The binder covers a helical face of a DUF465 domain-containing protein from Pseudomonadota, where methionines, leucines and alanines lie among charged and polar side chains. It is a nanobody, numbered sequentially along its chain.

Target sequence: MFADKEELIRQELYELQMEHQALDAMIHRMAGEATVDQLQIRRLKKTKLRLKDRIEHLRSELIPDLDA

Starting binder: QVQLQESGGGLVQAGGSLRLSCAASGNISSDNWIGWYRQAPGKEREFVAGIYFKYTAYADSVKGRFTISRDNAKNTVYLQMNSLKPEDTAVYYCAAFDAGDLQRYWGQGTQVTVSS

Backbone model:
């Protein structure tokens, strides 16, 4: 396998960012309802935060490769 | 562990309609976020529509044309696609996202081709 670590990280970031955007859209949709199940929206908000934490972790692993 | 099987794809004329199905097996619950994604040749996979309990969300490009729904008794999610355009041509994937382990489970995909 010749895919390097950076390429694999960027692929995972792309998928997580896509999911983060999808969850954000759903949370905004739910927040606009006159009545919303607070447990359900809270679960999605928690999941969105966990995705953000994972994304930031993966971004930190994209250390500049200037020193190759 | 969840297994997903898409069906309902095919060839359709522009302006036509298709209904995609995503049958789930394994331990899936109504708590799962379930969505449809698509990937056109040479392009990145993009979000199309998602469902969480009674709530639905759509990408701007499909709002008003596509409808996502779920039949919990059959463990099946549907995507009704109306007013299809050639730019909707893609492989359509369903996916279930488990918030507990941040794991996404993909189906194998079903081809949708819209001819002008």
């Amino acid at each position: 396998m010749f895919a390097d670590k950076e390429e694999l990280i960027r692929q995972e970031l792309y998928e997580l960012q896509m999911e983060h955007q999808a969850l954000d859209a759903m949370i905004h949709r739910m927040a606009g309802e006159a009545t919303v199940d607070q447990l359900q929206i809270r679960r999605l908000k928690k999941t969105k935060l966990r995705l953000k934490d994972r994304i930031e972790h993966l971004r930190s692993e994209l250390i500049p490769d200037l020193d190759a | 562990q969840v297994q997903l099987q898409e069906s309902g794809g095919g060839l359709v004329q522009a302006g036509g309609s298709l209904r995609l199905s995503c049958a789930a097996s394994g331990n899936i619950s109504s708590d799962n976020w379930i969505g449809w994604y698509r990937q056109a040749p040479g392009k990145e996979r993009e979000f199309v529509a998602g469902i969480y309990f009674k709530y639905t969300a759509y990408a701007d490009s499909v709002k008003g044309r596509f409808t996502i729904s779920r039949d919990n008794a059959k463990n099946t999610v549907y995507l009704q696609m109306n007013s299809l355009k050639p730019e909707d041509t893609a492989v359509y994937y369903c996916a279930a996202f488990d918030a507990g382990d941040l794991q996404r489970y993909w189906g194998q995909g079903t081809q949708v081709t819209v001819s002008s």

Structures and outcomes alike come from computer prediction, with nothing measured in an experiment. Each mutant is compared with the parent sequence, the best design up to that point.

## Position 33 in CDR1

Weaker or stronger: the binder with W33F? Much stronger, by prediction. Phenylalanine keeps tryptophan's contacts with target A22, L23 and M26 but gives up its hydrogen bond to E19. Binder Y55 and A57 also reach target V36 and R29, respectively. A smaller, wholly nonpolar side chain seems to suit this hydrophobic patch. W33F joins the parent sequence.

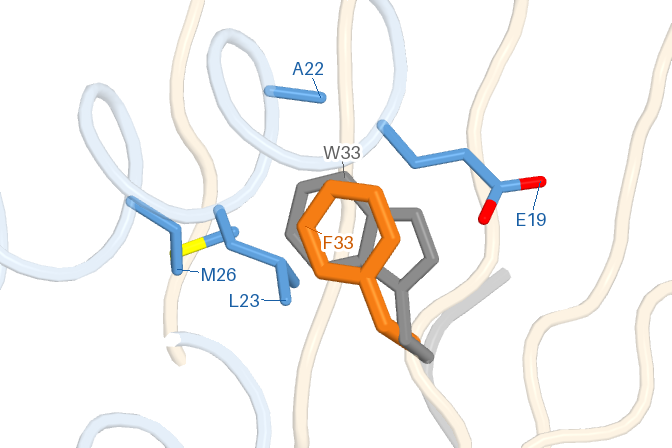
W33F beside target E19, A22, L23 and M26, with the old side chain gray, the new one orange and target residues blue. Only one of the repeated predictions is pictured each time, with dashes for its possible hydrogen bonds; a bond that most other predictions lack is treated as absent in the text.

## Position 55 in CDR2

Does Y55H weaken or strengthen binding? It weakens predicted binding, and is dropped. Histidine forms hydrogen bonds to target E33 and Q40, but loses tyrosine's contact with V36 and its bond to the D37 backbone. Binder Y52 also loses its bond to the target's Q40 backbone. The new bonds apparently do not compensate.

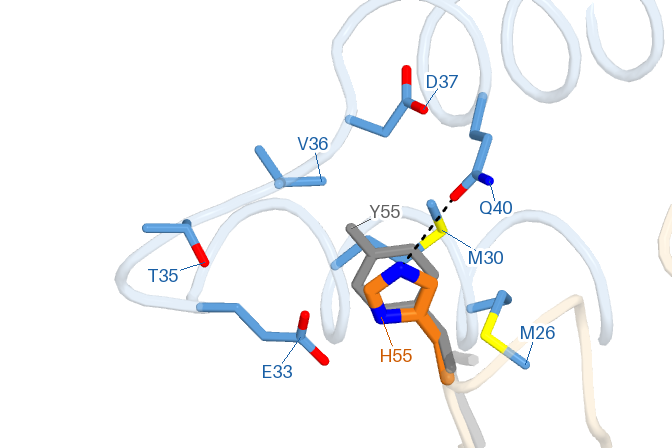
Y55H with target M30, E33, V36, D37 and Q40.

## Mutations across CDR1 and CDR2

How does a mutant with D31T, Y52D, F53M and Y55F compare? It is predicted to fall far below the parent sequence, and is discarded. In the parent, binder D31 forms a salt bridge with target R43, while the aromatic residues cover the region around M30 and Q40. The mutant has no reliable modelled placement, and no single mutation can be blamed.

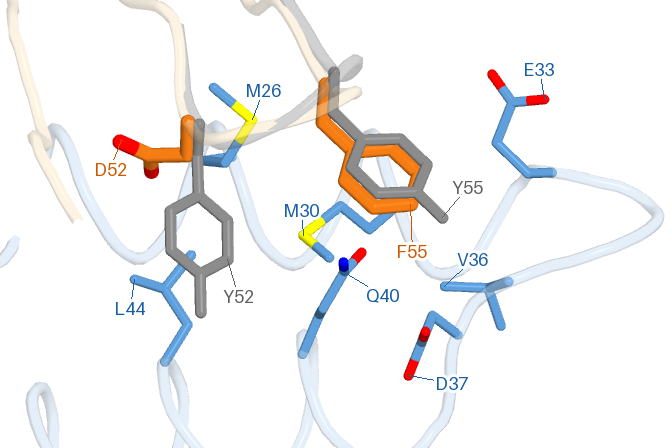
Y55F and Y52D laid onto the parent's pose, near target M26, M30, D37, Q40 and L44.

## Methionine at 33

Weaker or stronger: the binder with F33M? Neither, according to the prediction. Methionine touches target A22, L23 and M26 just as phenylalanine does, suggesting that this patch needs nonpolar bulk but not necessarily a ring. The parent sequence keeps F33.

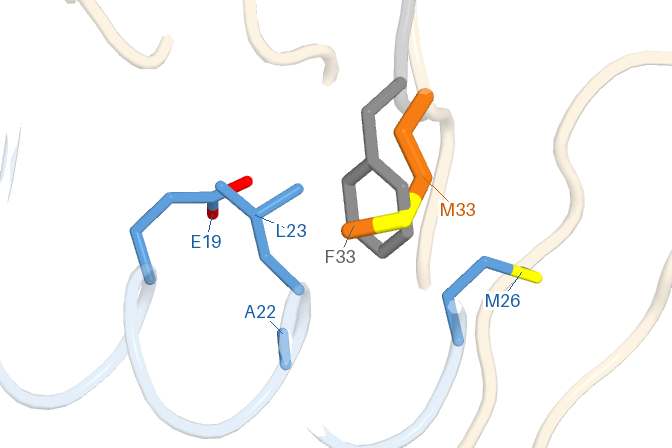
F33M beside target E19, A22, L23 and M26.

## Position 57 in CDR2

Does A57T weaken or strengthen binding? Neither; computed binding holds steady. Alanine touches target A25, M26 and R29, whereas threonine touches only M26. Elsewhere, binder R104 regains a hydrogen bond to the target's E15 backbone. The position seems to tolerate a small branched residue, but A57 stays.

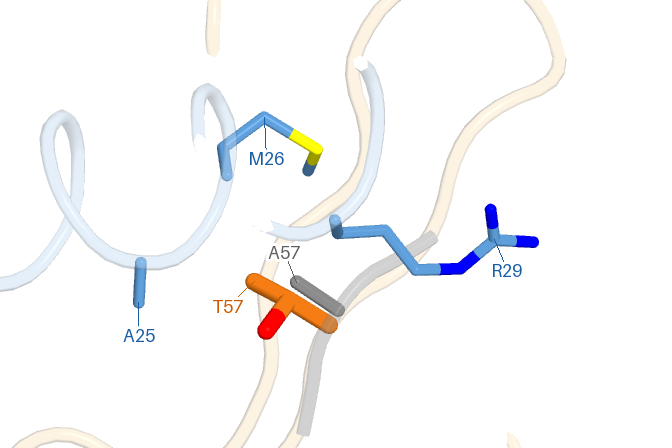
A57T with target A25, M26 and R29.

## Position 52 in CDR2

How does Y52R compare with the parent sequence? It is expected to do far worse, and is set aside. Tyrosine rests against target M26, M30, Q40 and L44 and hydrogen-bonds to the Q40 backbone. With arginine, the model cannot place the binder convincingly. A positive charge probably sits poorly in this largely hydrophobic site near target R43.

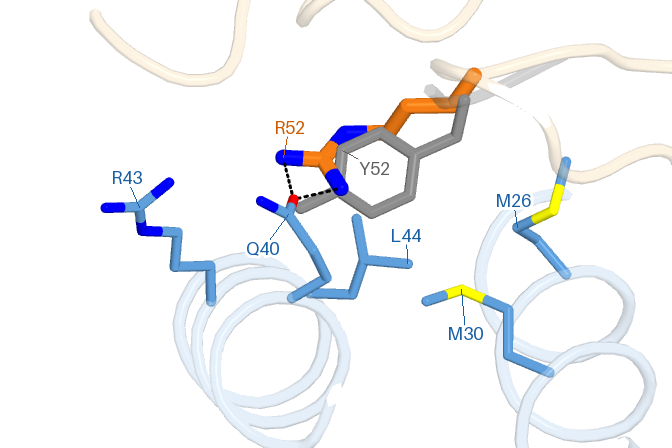
Y52R among target M26, M30, Q40, R43 and L44.

## Mutations in all three loops

Weaker or stronger: the binder with F33Y, G50D, D101R and L102R? Weaker in the model, so none is kept. Binder Y33 trades target A22 and M26 for L44, and D50 brings a charge against nonpolar M26. Binder R101 makes no lasting contact, while R102 loses leucine's contact with target L51 and sits near the like-charged R50. Repulsion may contribute, but the effects cannot be separated.

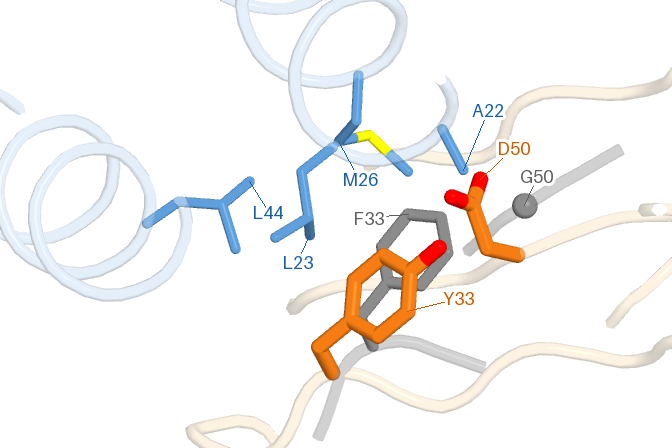
F33Y and G50D near target A22, L23, M26 and L44.

## Position 53 in CDR2

Does F53T weaken or strengthen binding? The prediction is that it weakens. Threonine still touches target Q40 and even adds a hydrogen bond to it, so the contacts alone do not explain the loss. The broad ring may cover the glutamine better. F53 stays.

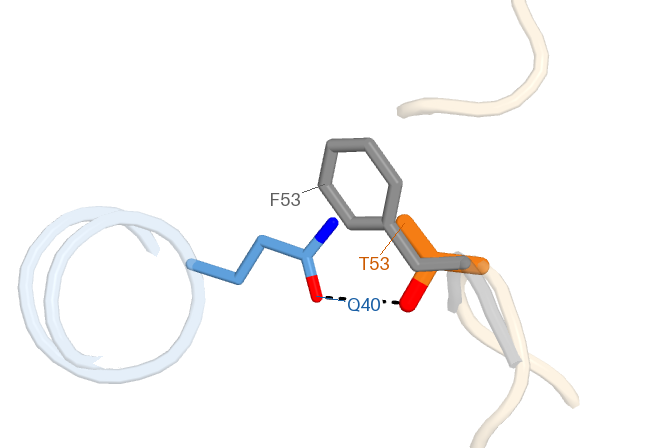
F53T beside target Q40.

## Another set across the loops

How does a mutant with S29D, Y52W, Y55S and G100N compare? It is predicted to do far worse, and is dropped. Binder S29 has no stable contact to lose, but Y52 and Y55 both lie against target M30, and the G100 backbone hydrogen-bonds to target R50. The mutant's modelled position is too uncertain to show which mutation matters.

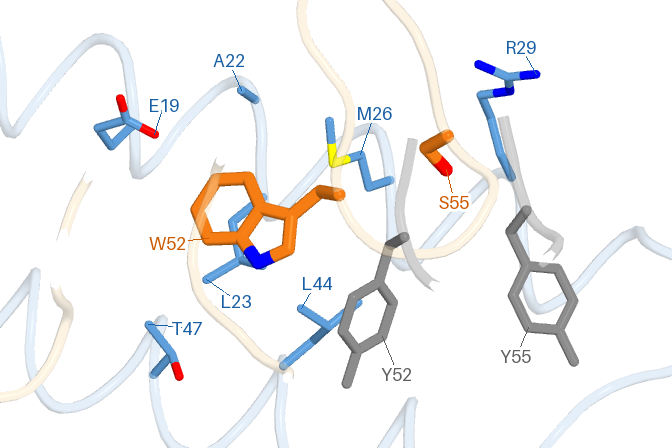
Y52W and Y55S, with target E19, A22, L23, M26, R29, L44 and T47.

## Position 99 in CDR3

Weaker or stronger: the binder with A99L? Stronger, as modelled. Alanine touches only target T47. Leucine extends to R43 and L44 as well, and its backbone hydrogen-bonds to target R50. The larger side chain probably fills space against the helix, where even arginine offers a nonpolar stem. A99L joins the parent sequence.

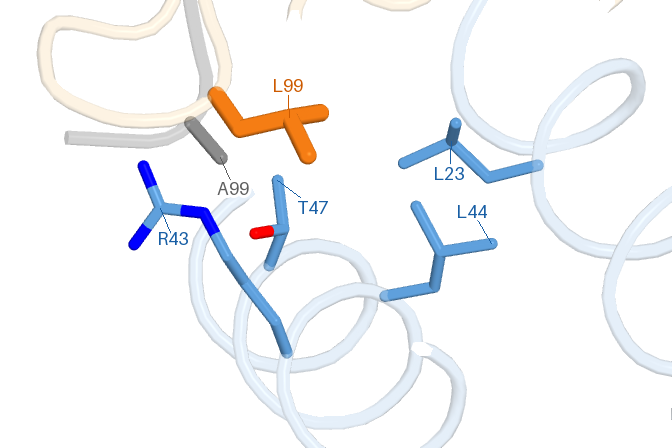
A99L with target L23, R43, L44 and T47.

## Tryptophan at 52

Does Y52W weaken or strengthen binding? It weakens computed binding. Tryptophan keeps tyrosine's contacts with target M30, Q40 and L44 but loses M26, which binder Y55 now touches. The double ring may be too bulky to settle here, and Y52 remains.

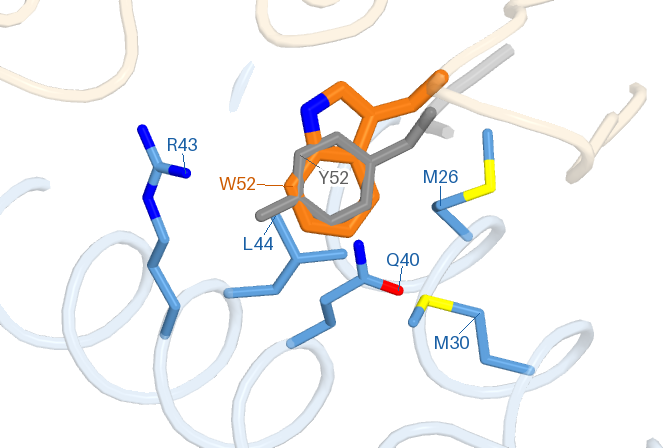
Y52W among target M26, M30, Q40, R43 and L44.

## Leucine at 55

How does Y55L compare with the parent sequence? It is expected to fall far short, and is discarded. Leucine touches target M26 and M30 but gives up E33, V36 and the hydrogen bond to the D37 backbone. Binder Y52, A57 and L99 lose contact with target M30, R29 and L44, respectively. Hydrophobicity alone seems insufficient at this position.

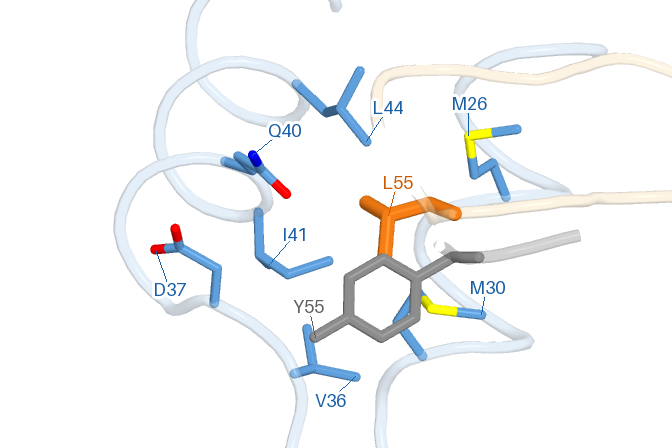
Y55L with target M26, M30, V36, D37 and Q40.

## Tyrosine at 33

Weaker or stronger: the binder with F33Y alone? Weaker, by prediction, so F33 stays. Tyrosine keeps the contacts with target A22, L23 and M26 and adds a hydrogen bond to the A22 backbone, while binder A57 loses target R29. As with tryptophan, extra size or a polar group may cost more in this patch than a hydrogen bond repays.

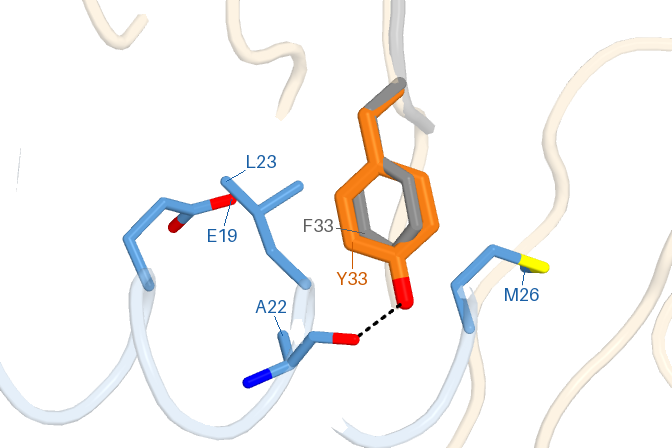
F33Y beside target E19, A22, L23 and M26.

## Valine at 99

Does L99V weaken or strengthen binding? Neither; the prediction is about level. Valine still reaches target R43, L44 and T47, and its backbone hydrogen bond shifts from R50 to T47. Either branched side chain seems able to cover what alanine cannot. The parent sequence keeps L99.

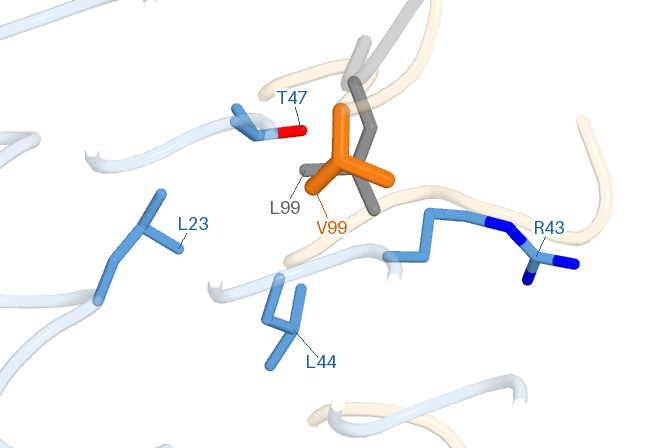
L99V with target L23, R43, L44 and T47.

## Mutations in CDR2 and CDR3

How does a mutant with Y55N, A57V, F97L and R104P compare? It is predicted to outperform the parent sequence, and replaces it. Binder N55 leaves target E33, V36 and D37, but touches M26 and M30 and hydrogen-bonds to Q40. Binder V57 adds target A25, while Y52 loses M26 and M30.

In CDR3, L97 trades target T47 and L51 for L23. Binder P104 gives up arginine's hydrogen bond to target E15 and salt bridge with E19, lying against L16 and E19 instead. Closer nonpolar packing may offset those losses, but no single mutation can take the credit.

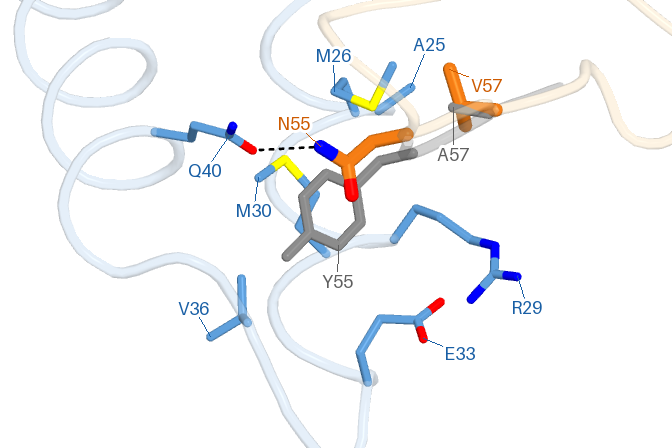
Y55N and A57V with target A25, M26, R29, M30, V36 and Q40.

## Position 52 in the new parent

Weaker or stronger: this binder with Y52W? Weaker again in the model, and it is not kept. Both rings touch target Q40 and L44, but with tryptophan, binder F53 loses target Q40, L99 loses R43 and P104 loses E19. The larger ring may nudge the rest of the interface out of place.

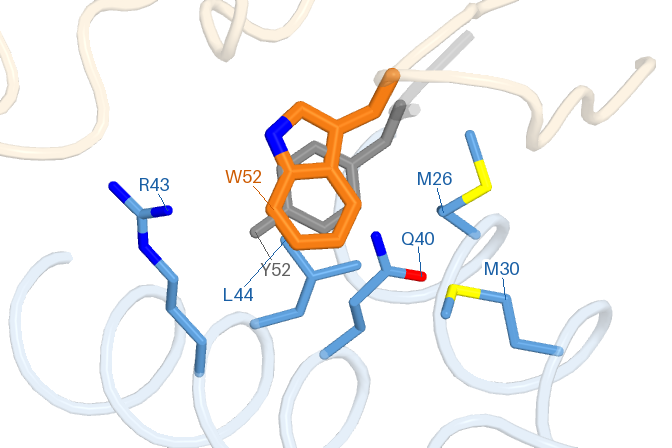
Y52W near target M26, M30, Q40, R43 and L44.

## What the target wants

The best design carries W33F, Y55N, A57V, F97L, A99L and R104P, and is predicted to bind far better than the starting binder, with a confidently modelled interface.

Its sequence: QVQLQESGGGLVQAGGSLRLSCAASGNISSDNFIGWYRQAPGKEREFVAGIYFKNTVYADSVKGRFTISRDNAKNTVYLQMNSLKPEDTAVYYCAALDLGDLQPYWGQGTQVTVSS

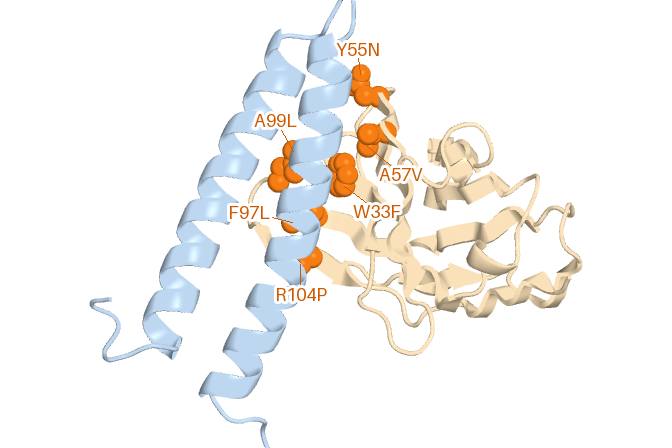
The final complex, with the target pale blue, the binder pale orange and side chains that differ from the start as orange spheres.

The predictions favor a medium-sized nonpolar side chain, phenylalanine or methionine, at binder position 33 against target A22, L23 and M26. They favor leucine or valine at 99 against target R43 and T47, tyrosine at 52 against Q40 and L44, and phenylalanine over threonine at 53. Position 57 accepts small residues. At 55, tyrosine beats histidine and leucine, while asparagine has support only in combination with V57, L97 and P104.

Other contacts in the best model are never tested singly. Binder D31 pairs with target R43, G100 and L102 meet R50, and framework residues Y37, R45, F47 and W106 cover the helix from Y14 to A22.

The predictions argue against tryptophan or tyrosine at 33, arginine or tryptophan at 52 and, more tentatively, positive charge near target R50. An added hydrogen bond is no guarantee of better predicted binding here, and well-fitted nonpolar contact appears the better guide.